# Side-chain changes in a minibinder against a fibronectin type-III domain-containing protein

The target was a fibronectin type-III domain-containing protein from Cytophagales.

Target sequence: MLAFPGNFKYMITNQQERTKMKKLGVYIFFGLMALSACNLVQFERKNFITTGESDTSKRDYTSAEITGLLRDVNTRNKKISQHGHCWDTVFNPTIDGNTQLTQLGEKTSPGNYTSMLTNLLTNTKYFVRGYFIDQDGQVEYGKNFELPLSLVTTLVIFPKDSSADVTGLTSIHANDPISQHGHCWSQTNTEPTISDSTTKLGVRTTTDVFTSNIKNLTPVTRYYVRSYIITSKDTLYGKVGRFDTTPAD

Starting binder sequence: GKKERNFRRHLRFIERLIKEAKENTKAMREFKRNLKKLLKEAKKDVKRLLKEGKEDKLKEVRKKFLFELSRIIAKLFKPTGGKVPFQFTVG

This is the structural model for those sequences.
């Protein structure tokens, strides 16, 4: 069950149901693997290409980076004459008549590829799809990805010997309220998440600067920190900040 | 004390940034002007609090300084700037 995107369901509430879910889970797992290995599934798969998701820590107001994946194409001797991403304000964007696309050229082997989405308008919802064009001129698309509307930024870091003050900024959108915000940090994880150490500043309704006081740090030690927000749709992170605490007196 | 030394180090770092910023656009001139004003007010507050023997109140001056500094930086990066070109660590 570990291969499913999105939330894996873990709400098994009693032994009889757990036993049924375990057996059903095994059956579904082997069934899905058999379908994936079957040639019938291959010719129906729209996911030879995976659009990917954006990394909000690399996002700014007018651009975004997204990494797609081309799979299985090489195993079927399919040539890809063009590939990239396209984006638009409509669900399932296409390349037809669209100037909002990347054109990364021929792809001769399967693997990841990265597009830079540019000239994005602020306060505008975008949808993104990976695409490729085969040797016959046929266009295929990945699954639609909704680019997060909310942005969060890690701004200023004031380190001391055993603490630091860190500021952040976020956009506010009424239809995607922020239920939690703060900073996350780690000595060892160079891209901290809310699974690392965090502050929890609560609901956020304004665009003013927010501040975390990060305590209990070791002097003369490197840390990594990010602002974060939790919206109804996503957990989003700002750019990673690196800092060193100062010597103790 | 130690709180004063740490805060003065932060202030000197910002002063150095202003001095080393050579860009002469209208936006950069306003940014530098706002930073200089903020620094002047912070230095005055530090001097006053130390003269009054209120070193414990330096925490609040530093918090205000950090908040206003972040607002000045945010203005540079909002829609008119579009980018967040640097992570800003003092120290």
């Amino acid at each position: 069950m570990l291969a499913f995107p999105g939330n894996f369901k873990y709400m098994i509430t009693n032994q009889q149901e757990r036993t049924k879910m375990k057996k059903l889970g095994v059956y579904i797992f082997f069934g899905l693997m058999a379908l994936s290995a079957c040639n019938l599934v291959q010719f129906e798969r729209k996911n030879f290409i995976t659009t990917g998701e954006s990394d909000t820590s690399k996002r700014d107001y007018t651009s975004a980076e997204i990494t797609g994946l081309l799979r299985d194409v090489n195993t079927r001797n399919k040539k890809i004459s063009q590939h990239g991403h396209c984006w638009d304000t409509v669900f399932n964007p296409t390349i037809d008549g669209n100037t909002q696309l990347t054109q990364l050229g021929e792809k001769t082997s399967p693997g990841n590829y990265t597009s830079m989405l540019t000239n994005l308008l602020t306060n505008t919802k975008y949808f993104v799809r990976g695409y490729f064009i085969d040797q016959d001129g046929q266009v295929e698309y990945g699954k639609n990805f909704e680019l997060p509307l909310s942005l969060v930024t890690t701004l200023v870091i004031f380190p001391k010997d055993s603490s630091a003050d860190v500021t952040g900024l976020t956009s506010i959108h009424a239809n995607d309220p922020i239920s939690q915000h703060g900073h996350c940090w780690s000595q060892t994880n160079t891209e901290p998440t809310i699974s690392d150490s965090t502050t929890k500043l609560g609901v956020r309704t304004t665009t003013d600067v927010f501040t975390s006081n990060i305590k209990n740090l070791t002097p003369v030690t490197r840390y990594y920190v990010r602002s974060y927000i939790i919206t109804s749709k996503d957990t989003l992170y700002g750019k990673v900040g690196r800092f060193d605490t100062t010597p103790a007196d | 004390g130690k709180k004063e030394r740490n805060f003065r180090r932060h202030l000197r770092f910002i002063e150095r940034l202003i001095k080393e910023a050579k860009e002469n656009t209208k936006a950069m001139r306003e940014f530098k002007r706002n930073l200089k004003k903020l620094l002047k007010e912070a230095k005055k507050d530090v001097k006053r609090l130390l003269k009054e023997g209120k070193e414990d109140k330096l925490k609040e001056v530093r918090k205000k300084f950090l908040f206003e500094l972040s607002r000045i930086i945010a203005k540079l990066f909002k829609p008119t700037g579009g980018k967040v070109p640097f992570q800003f660590t003092v120290g």

All structures and binding outcomes described here were predicted by computation, not measured.

## Phe88 to Ala

The starting design served as the first reference. Its Phe88, a loop residue resting against target Val156, was shortened to Ala. Against the target, the mutant was predicted to perform on par with the reference. Ala88 made no lasting contact and the binder shifted, suggesting that the ring was dispensable. The change was not kept.

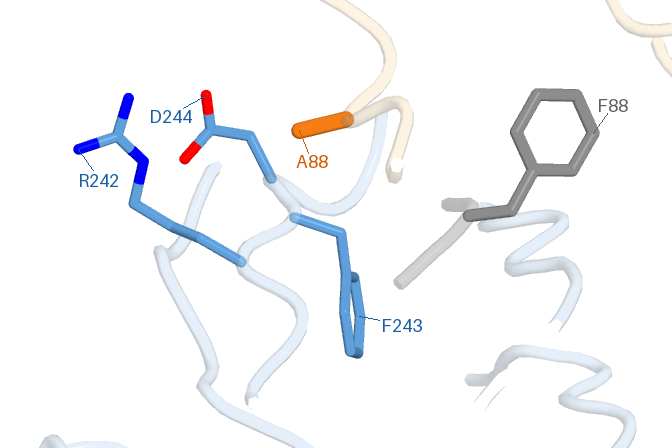
Phe88 to Ala, with the old side chain in gray overlaid on the new pose, the new one in orange, and target Arg242, Phe243 and Asp244 in blue. Dashes in these pictures mark polar contacts in a single prediction; the text follows the consensus of the predictions, so the two can differ.

## Ser70 to Asn

Ser70, in the binder's third helix, hydrogen-bonded to target Thr167 and fitted against both Thr167 and Val209. For the change to Asn, the computed verdict was far worse. The mutant could not be placed reliably on the target. Asn can also form hydrogen bonds, but its larger amide probably could not reproduce the close fit of the hydroxyl.

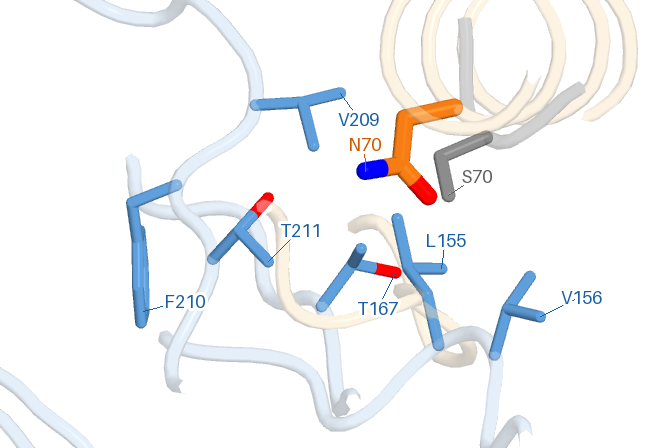
Ser70 to Asn, overlaid on the earlier pose beside target Thr167, Val209 and Thr211.

## Phe86 to Asp

Binder Phe86, a loop residue with no persistent target contact, was changed to Asp. With this change, affinity was expected to rise. Asp86 only grazed target Lys239, while the binder shifted and its Ala74 loosened from target Leu169. These contacts did not readily explain the gain, although a more polar residue may have suited the loop. This mutant became the reference.

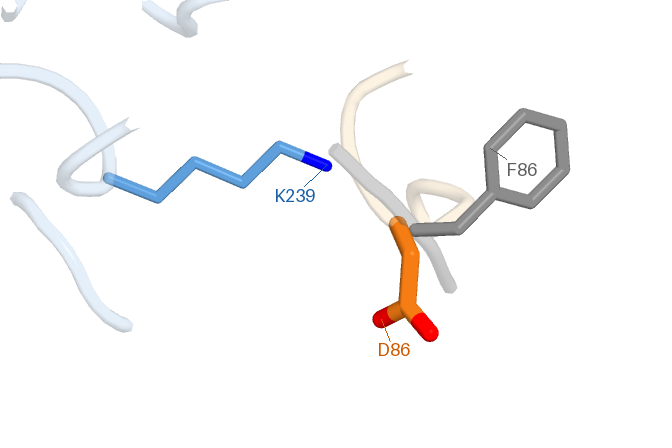
Phe86 to Asp, shown with target Lys239.

## Lys2 to Tyr

Lys2, in the binder's first helix, formed a salt bridge with target Asp161 and was changed to Tyr. The mutant was modelled as associating less readily than the reference. Tyr2 merely brushed target Lys160, and binder Val84 gained contact with target Asp60. The likely cost was giving up a polar link to an acidic target residue without forming another.

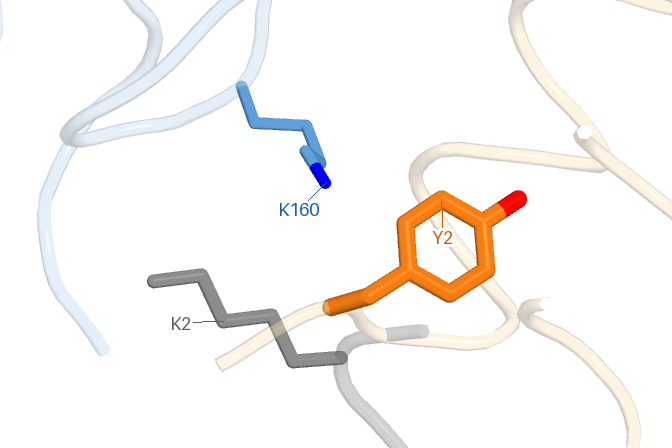
Lys2 to Tyr near target Lys160, with the old binder overlaid on the new pose.

## Val90 to Trp

Binder Val90, a loop residue, lay against target Phe158 and shared a backbone hydrogen bond with target Ile157. Changing it to Trp gave a prediction that pointed to a large loss in affinity. No dependable bound arrangement emerged. The bulky indole may have been too large for a position where the two backbones came so close.

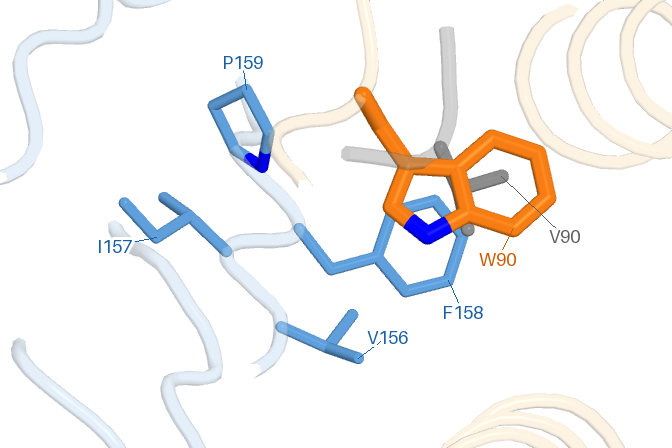
Val90 to Trp, shown with target Val156, Ile157, Phe158 and Pro159.

## Ser70 to Ala

Changing binder Ser70 to Ala removed the hydroxyl that bonded to target Thr167, next to Val209. Introducing Ala sharply lowered the predicted affinity, and the binder's placement became uncertain. Because Ala is smaller than Ser and favors helices, neither crowding nor a weakened helix was a likely cause. The hydrogen bond itself appeared to matter.

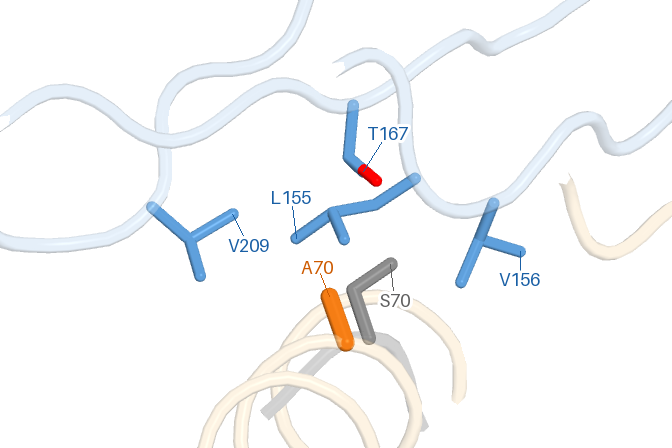
Ser70 to Ala, shown with target Val156, Thr167 and Val209.

## Asp86 to Tyr

Asp86, the binder loop residue that grazed target Lys239, was changed to Tyr. In the prediction, the mutant performed about as well as the reference. Tyr86 lightly touched target Leu155, and binder Gln87 traded contact with target Gly241 for a hydrogen bond to the backbone of target Lys239. A negative charge thus seemed unnecessary here; what Asp and Tyr shared, and Phe lacked, was a polar group. Asp86 was retained.

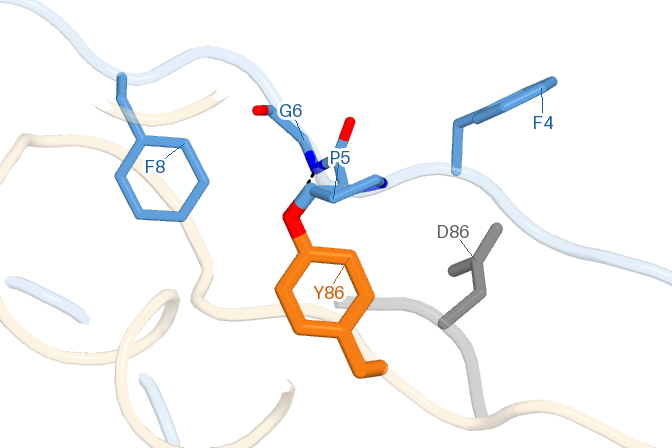
Asp86 to Tyr with target Phe4, Pro5, Gly6 and Phe8, the old binder overlaid on the new pose.

## Lys2 to His

Binder Lys2, the salt-bridge partner of target Asp161, was changed to His. The computed call was no real difference. His2 lay against target Asp249 and hydrogen-bonded to it, while binder Val84 met target Asp60 and Tyr61. Unlike Tyr, His found another acidic partner, which plausibly offset the lost salt bridge. The reference kept Lys2.

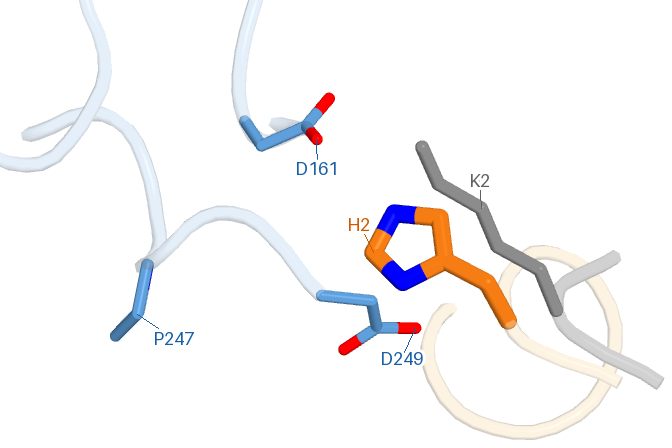
Lys2 to His, shown with target Asp161, Pro247 and Asp249.

## Ala74 to Gly

Ala74, in the binder's third helix, made glancing contact with target Leu155 and Leu169. With Gly in its place, affinity was expected to fall. Gly74 still skimmed both leucines, but the binder adopted a different pose. Gly lacks a methyl group and makes the backbone more flexible, so it may have unsettled the helix one turn from binder Ser70.

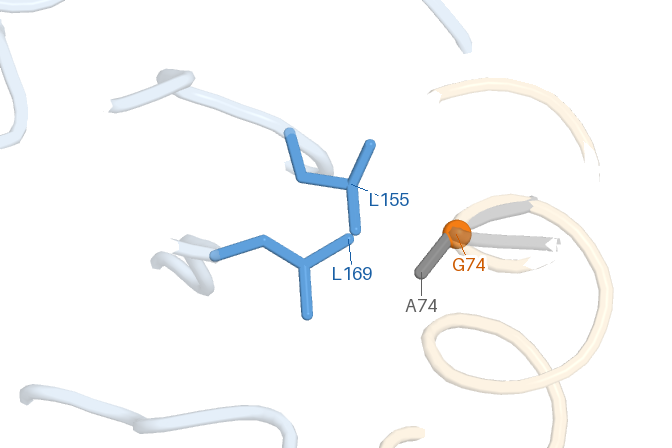
Ala74 to Gly near target Leu155 and Leu169, with the old binder overlaid on the new pose.

## Val90 to Thr

Binder Val90, which touched target Phe158 and bonded to the backbone of target Ile157, was changed to Thr. The mutant was predicted to associate about as readily as the reference. In a shifted pose, Thr90 only brushed target Ile157, Phe158 and Pro159. Binder Gln87 left target Gly241, and binder Phe88 lost its backbone hydrogen bond with target Leu155.

In exchange, binder Asn6 and Arg62 hydrogen-bonded to the target backbone at Pro159 and Phe158, respectively, and binder Ala74 settled against target Leu169. Thr has nearly the shape of Val, and the gains apparently balanced the losses. Val90 stayed.

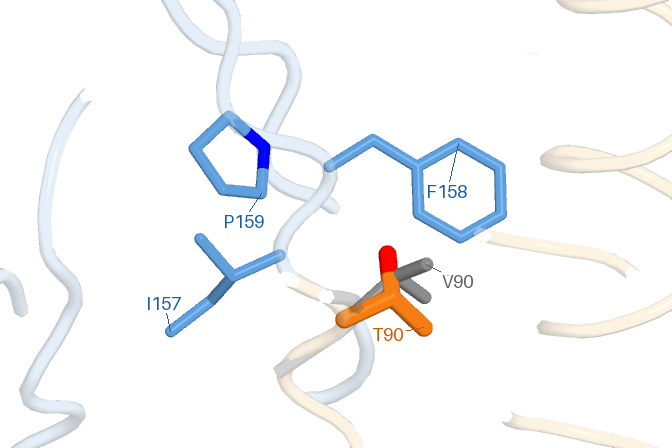
Val90 to Thr, shown with target Ile157, Phe158 and Pro159.

## Val90 to Leu

Binder Val90, beside target Ile157 and Phe158, was lengthened to Leu. The prediction read as a loss in affinity. Leu90 kept both the backbone hydrogen bond and the contact with target Phe158, and it also reached target Val156, so the contacts did not explain the result. Taken with Trp and Thr, it suggested a preference for compact, beta-branched residues, which suit an extended backbone.

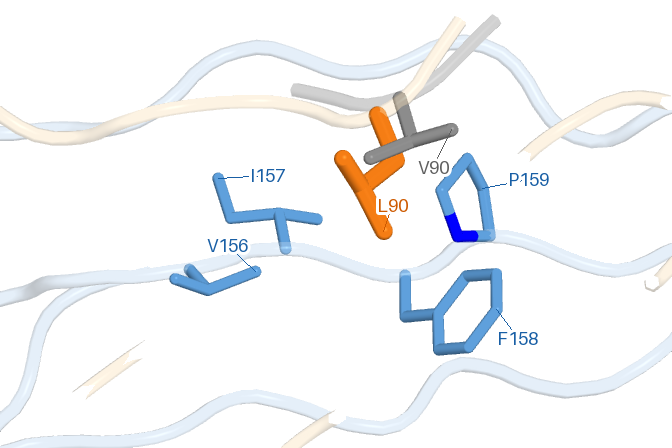
Val90 to Leu, shown with target Val156, Ile157, Phe158 and Pro159.

## Phe67 to Gln

Phe67, in the binder's third helix, leaned on target Asp208 and Val209. Introducing Gln left the predicted affinity about the same. Gln67 scarcely reached target Val209, while binder Lys83 and Val84 gained contact with target Asp60 and Tyr61, respectively. Either the ring contributed little or the new contacts made up for it. The change was not carried forward.

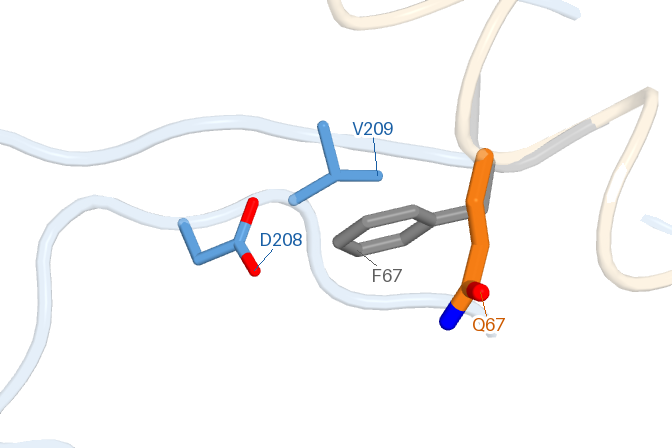
Phe67 to Gln, shown with target Asp208 and Val209.

## Leu66 to Tyr

Leu66, in the binder's third helix, nestled among target Val156, Phe158, Asp165 and Thr167 and was changed to Tyr. The mutant was predicted to perform far worse than the reference. Its position on the target could not be established. The space over these strands probably accommodated Leu but not a longer, rigid ring.

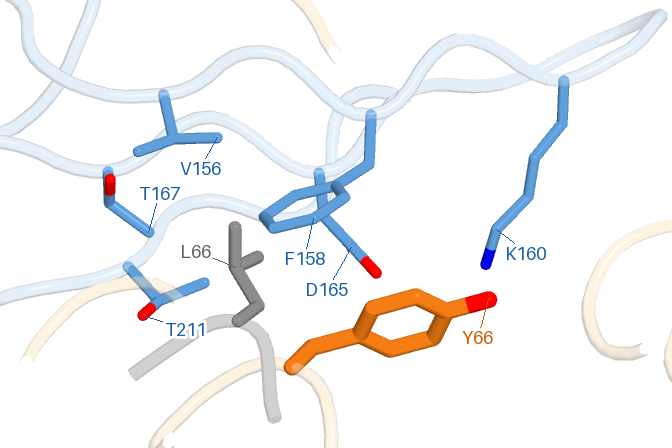
Leu66 to Tyr, shown with target Val156, Phe158, Asp165 and Thr167.

## Ser70 to Asn alongside Asp86

Binder Ser70, still touching target Val209 and bonded to target Thr167, was again changed to Asn, now in the reference carrying Asp86. The computed verdict was far worse, with no trustworthy bound structure. The apparent misfit of the amide therefore held with either Phe or Asp at binder position 86.

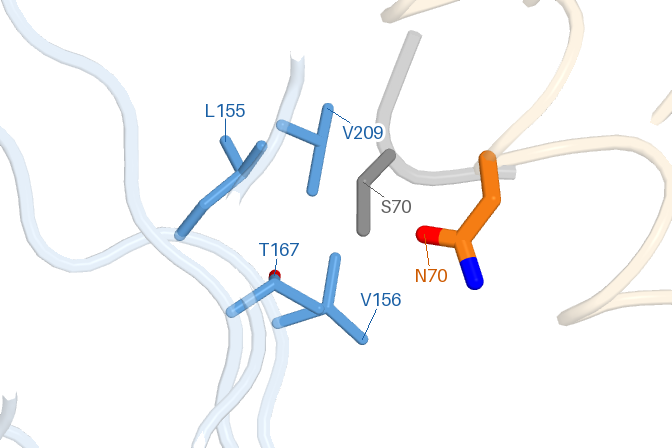
Ser70 to Asn, shown with target Leu155, Val156, Thr167 and Val209.

## Ser70 to Val

Changing binder Ser70 to Val put a branched, nonpolar side chain where the serine had met target Thr167 and Val209. With Val there, affinity was expected to fall steeply. The binder found no well-defined placement. Together, Asn, Ala and Val implied that this site required both small size and a hydrogen-bonding group.

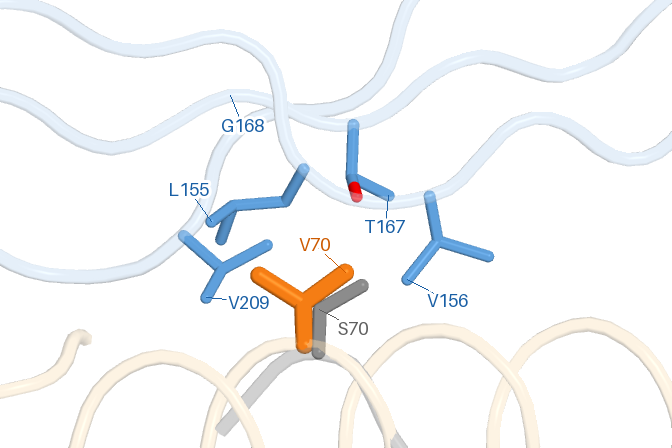
Ser70 to Val, overlaid on the earlier pose beside target Thr167, Gly168 and Val209.

## Arg71 to Asp

Arg71, in the binder's third helix, formed a salt bridge with target Asp208 and was changed to Asp. The mutant was modelled as associating less readily than the reference. Asp71 made only faint contact with target Val209, and binder Arg62 no longer rested against target Lys160. Reversing the charge removed the salt bridge, which was the likeliest cause.

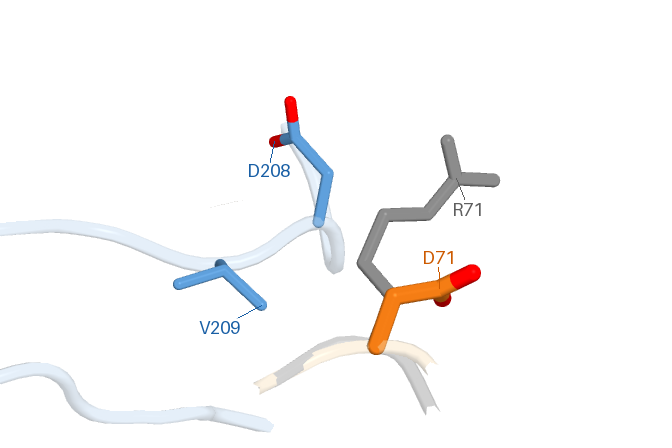
Arg71 to Asp, shown with target Asp208 and Val209.

## His10 to Arg

His10, in the binder's first helix, lay against target Phe158 and was changed to Arg. The prediction indicated a loss in affinity. Arg10 kept that contact and hydrogen-bonded to the backbone of target Pro159. However, the binder shifted, and its Arg62 moved away from target Lys160 and lost a salt bridge with target Asp165. That loss may have outweighed the local gain.

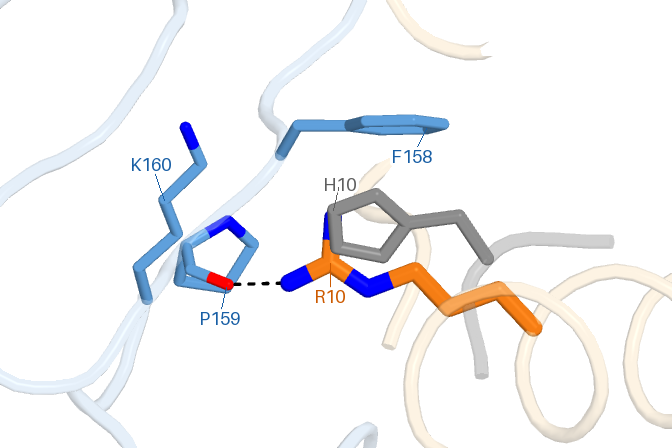
His10 to Arg, shown with target Phe158, Pro159 and Lys160.

## Lys59 to Asp

Lys59, in the binder's third helix, had no stable contact with the target. Introducing Asp greatly raised the predicted affinity. Asp59 formed a salt bridge with target Lys160, although it also lay near the like charge of target Asp165.

As the pose shifted, binder Asn6 and Arg9 came against target Phe158, while binder Phe65 and Leu66 left it. Binder Lys63 approached the similarly charged target Lys160, and binder Arg62 stopped pressing against that lysine. An acid among these basic residues probably made the helix a better electrostatic partner for target Lys160, though the rearrangement may also have helped. This mutant became the reference.

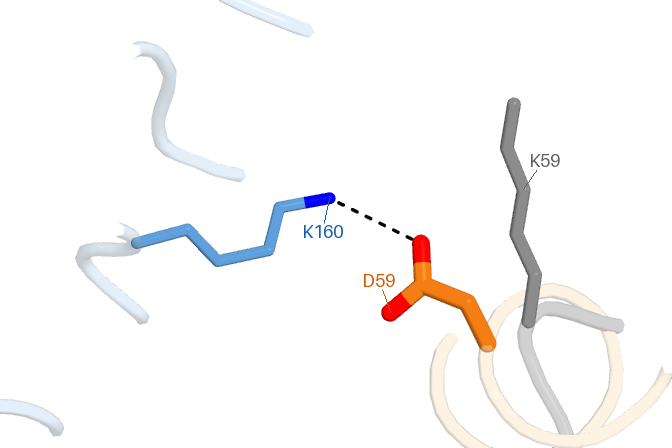
Lys59 to Asp near target Lys160, with the old binder overlaid on the new pose.

## The design carrying Phe86 to Asp and Lys59 to Asp

The best design overall carried these two changes. It was predicted to bind far better than the start, and its interface was modelled with confidence.

Final binder sequence: GKKERNFRRHLRFIERLIKEAKENTKAMREFKRNLKKLLKEAKKDVKRLLKEGKEDKLDEVRKKFLFELSRIIAKLFKPTGGKVPDQFTVG

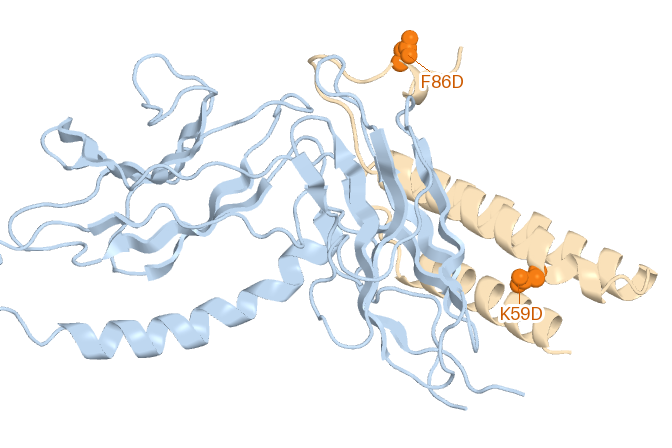
The final complex, with the target in pale blue, the binder in pale orange, and binder Asp59 and Asp86 as orange spheres.

The predictions favored a close fit between the binder's third helix and the target's strands. Its most sensitive positions were Ser70, offering a small hydroxyl group to target Thr167, and Leu66, an aliphatic side chain beside target Val156. Around them, complementary charges were favored: binder Asp59 opposite target Lys160, and binder Arg71 opposite target Asp208. Binder Arg62 and Arg5 paired with target Asp165 and Asp249, respectively, but were never varied.

In the binder's first helix, the predictions favored His10 against target Phe158 and a residue at position 2, Lys or His, able to engage a target acid. In the binder's loop, they favored Asp or Tyr over Phe at 86 and compact Val or Thr at 90, although neither position was a firm contact in the final complex. The rings of binder Phe67 and Phe88 appeared dispensable.

The binder changes to avoid, by these predictions, were Asn, Ala or Val at 70, Tyr at 66 or 2, Trp or Leu at 90, Asp at 71, Gly at 74 and Arg at 10.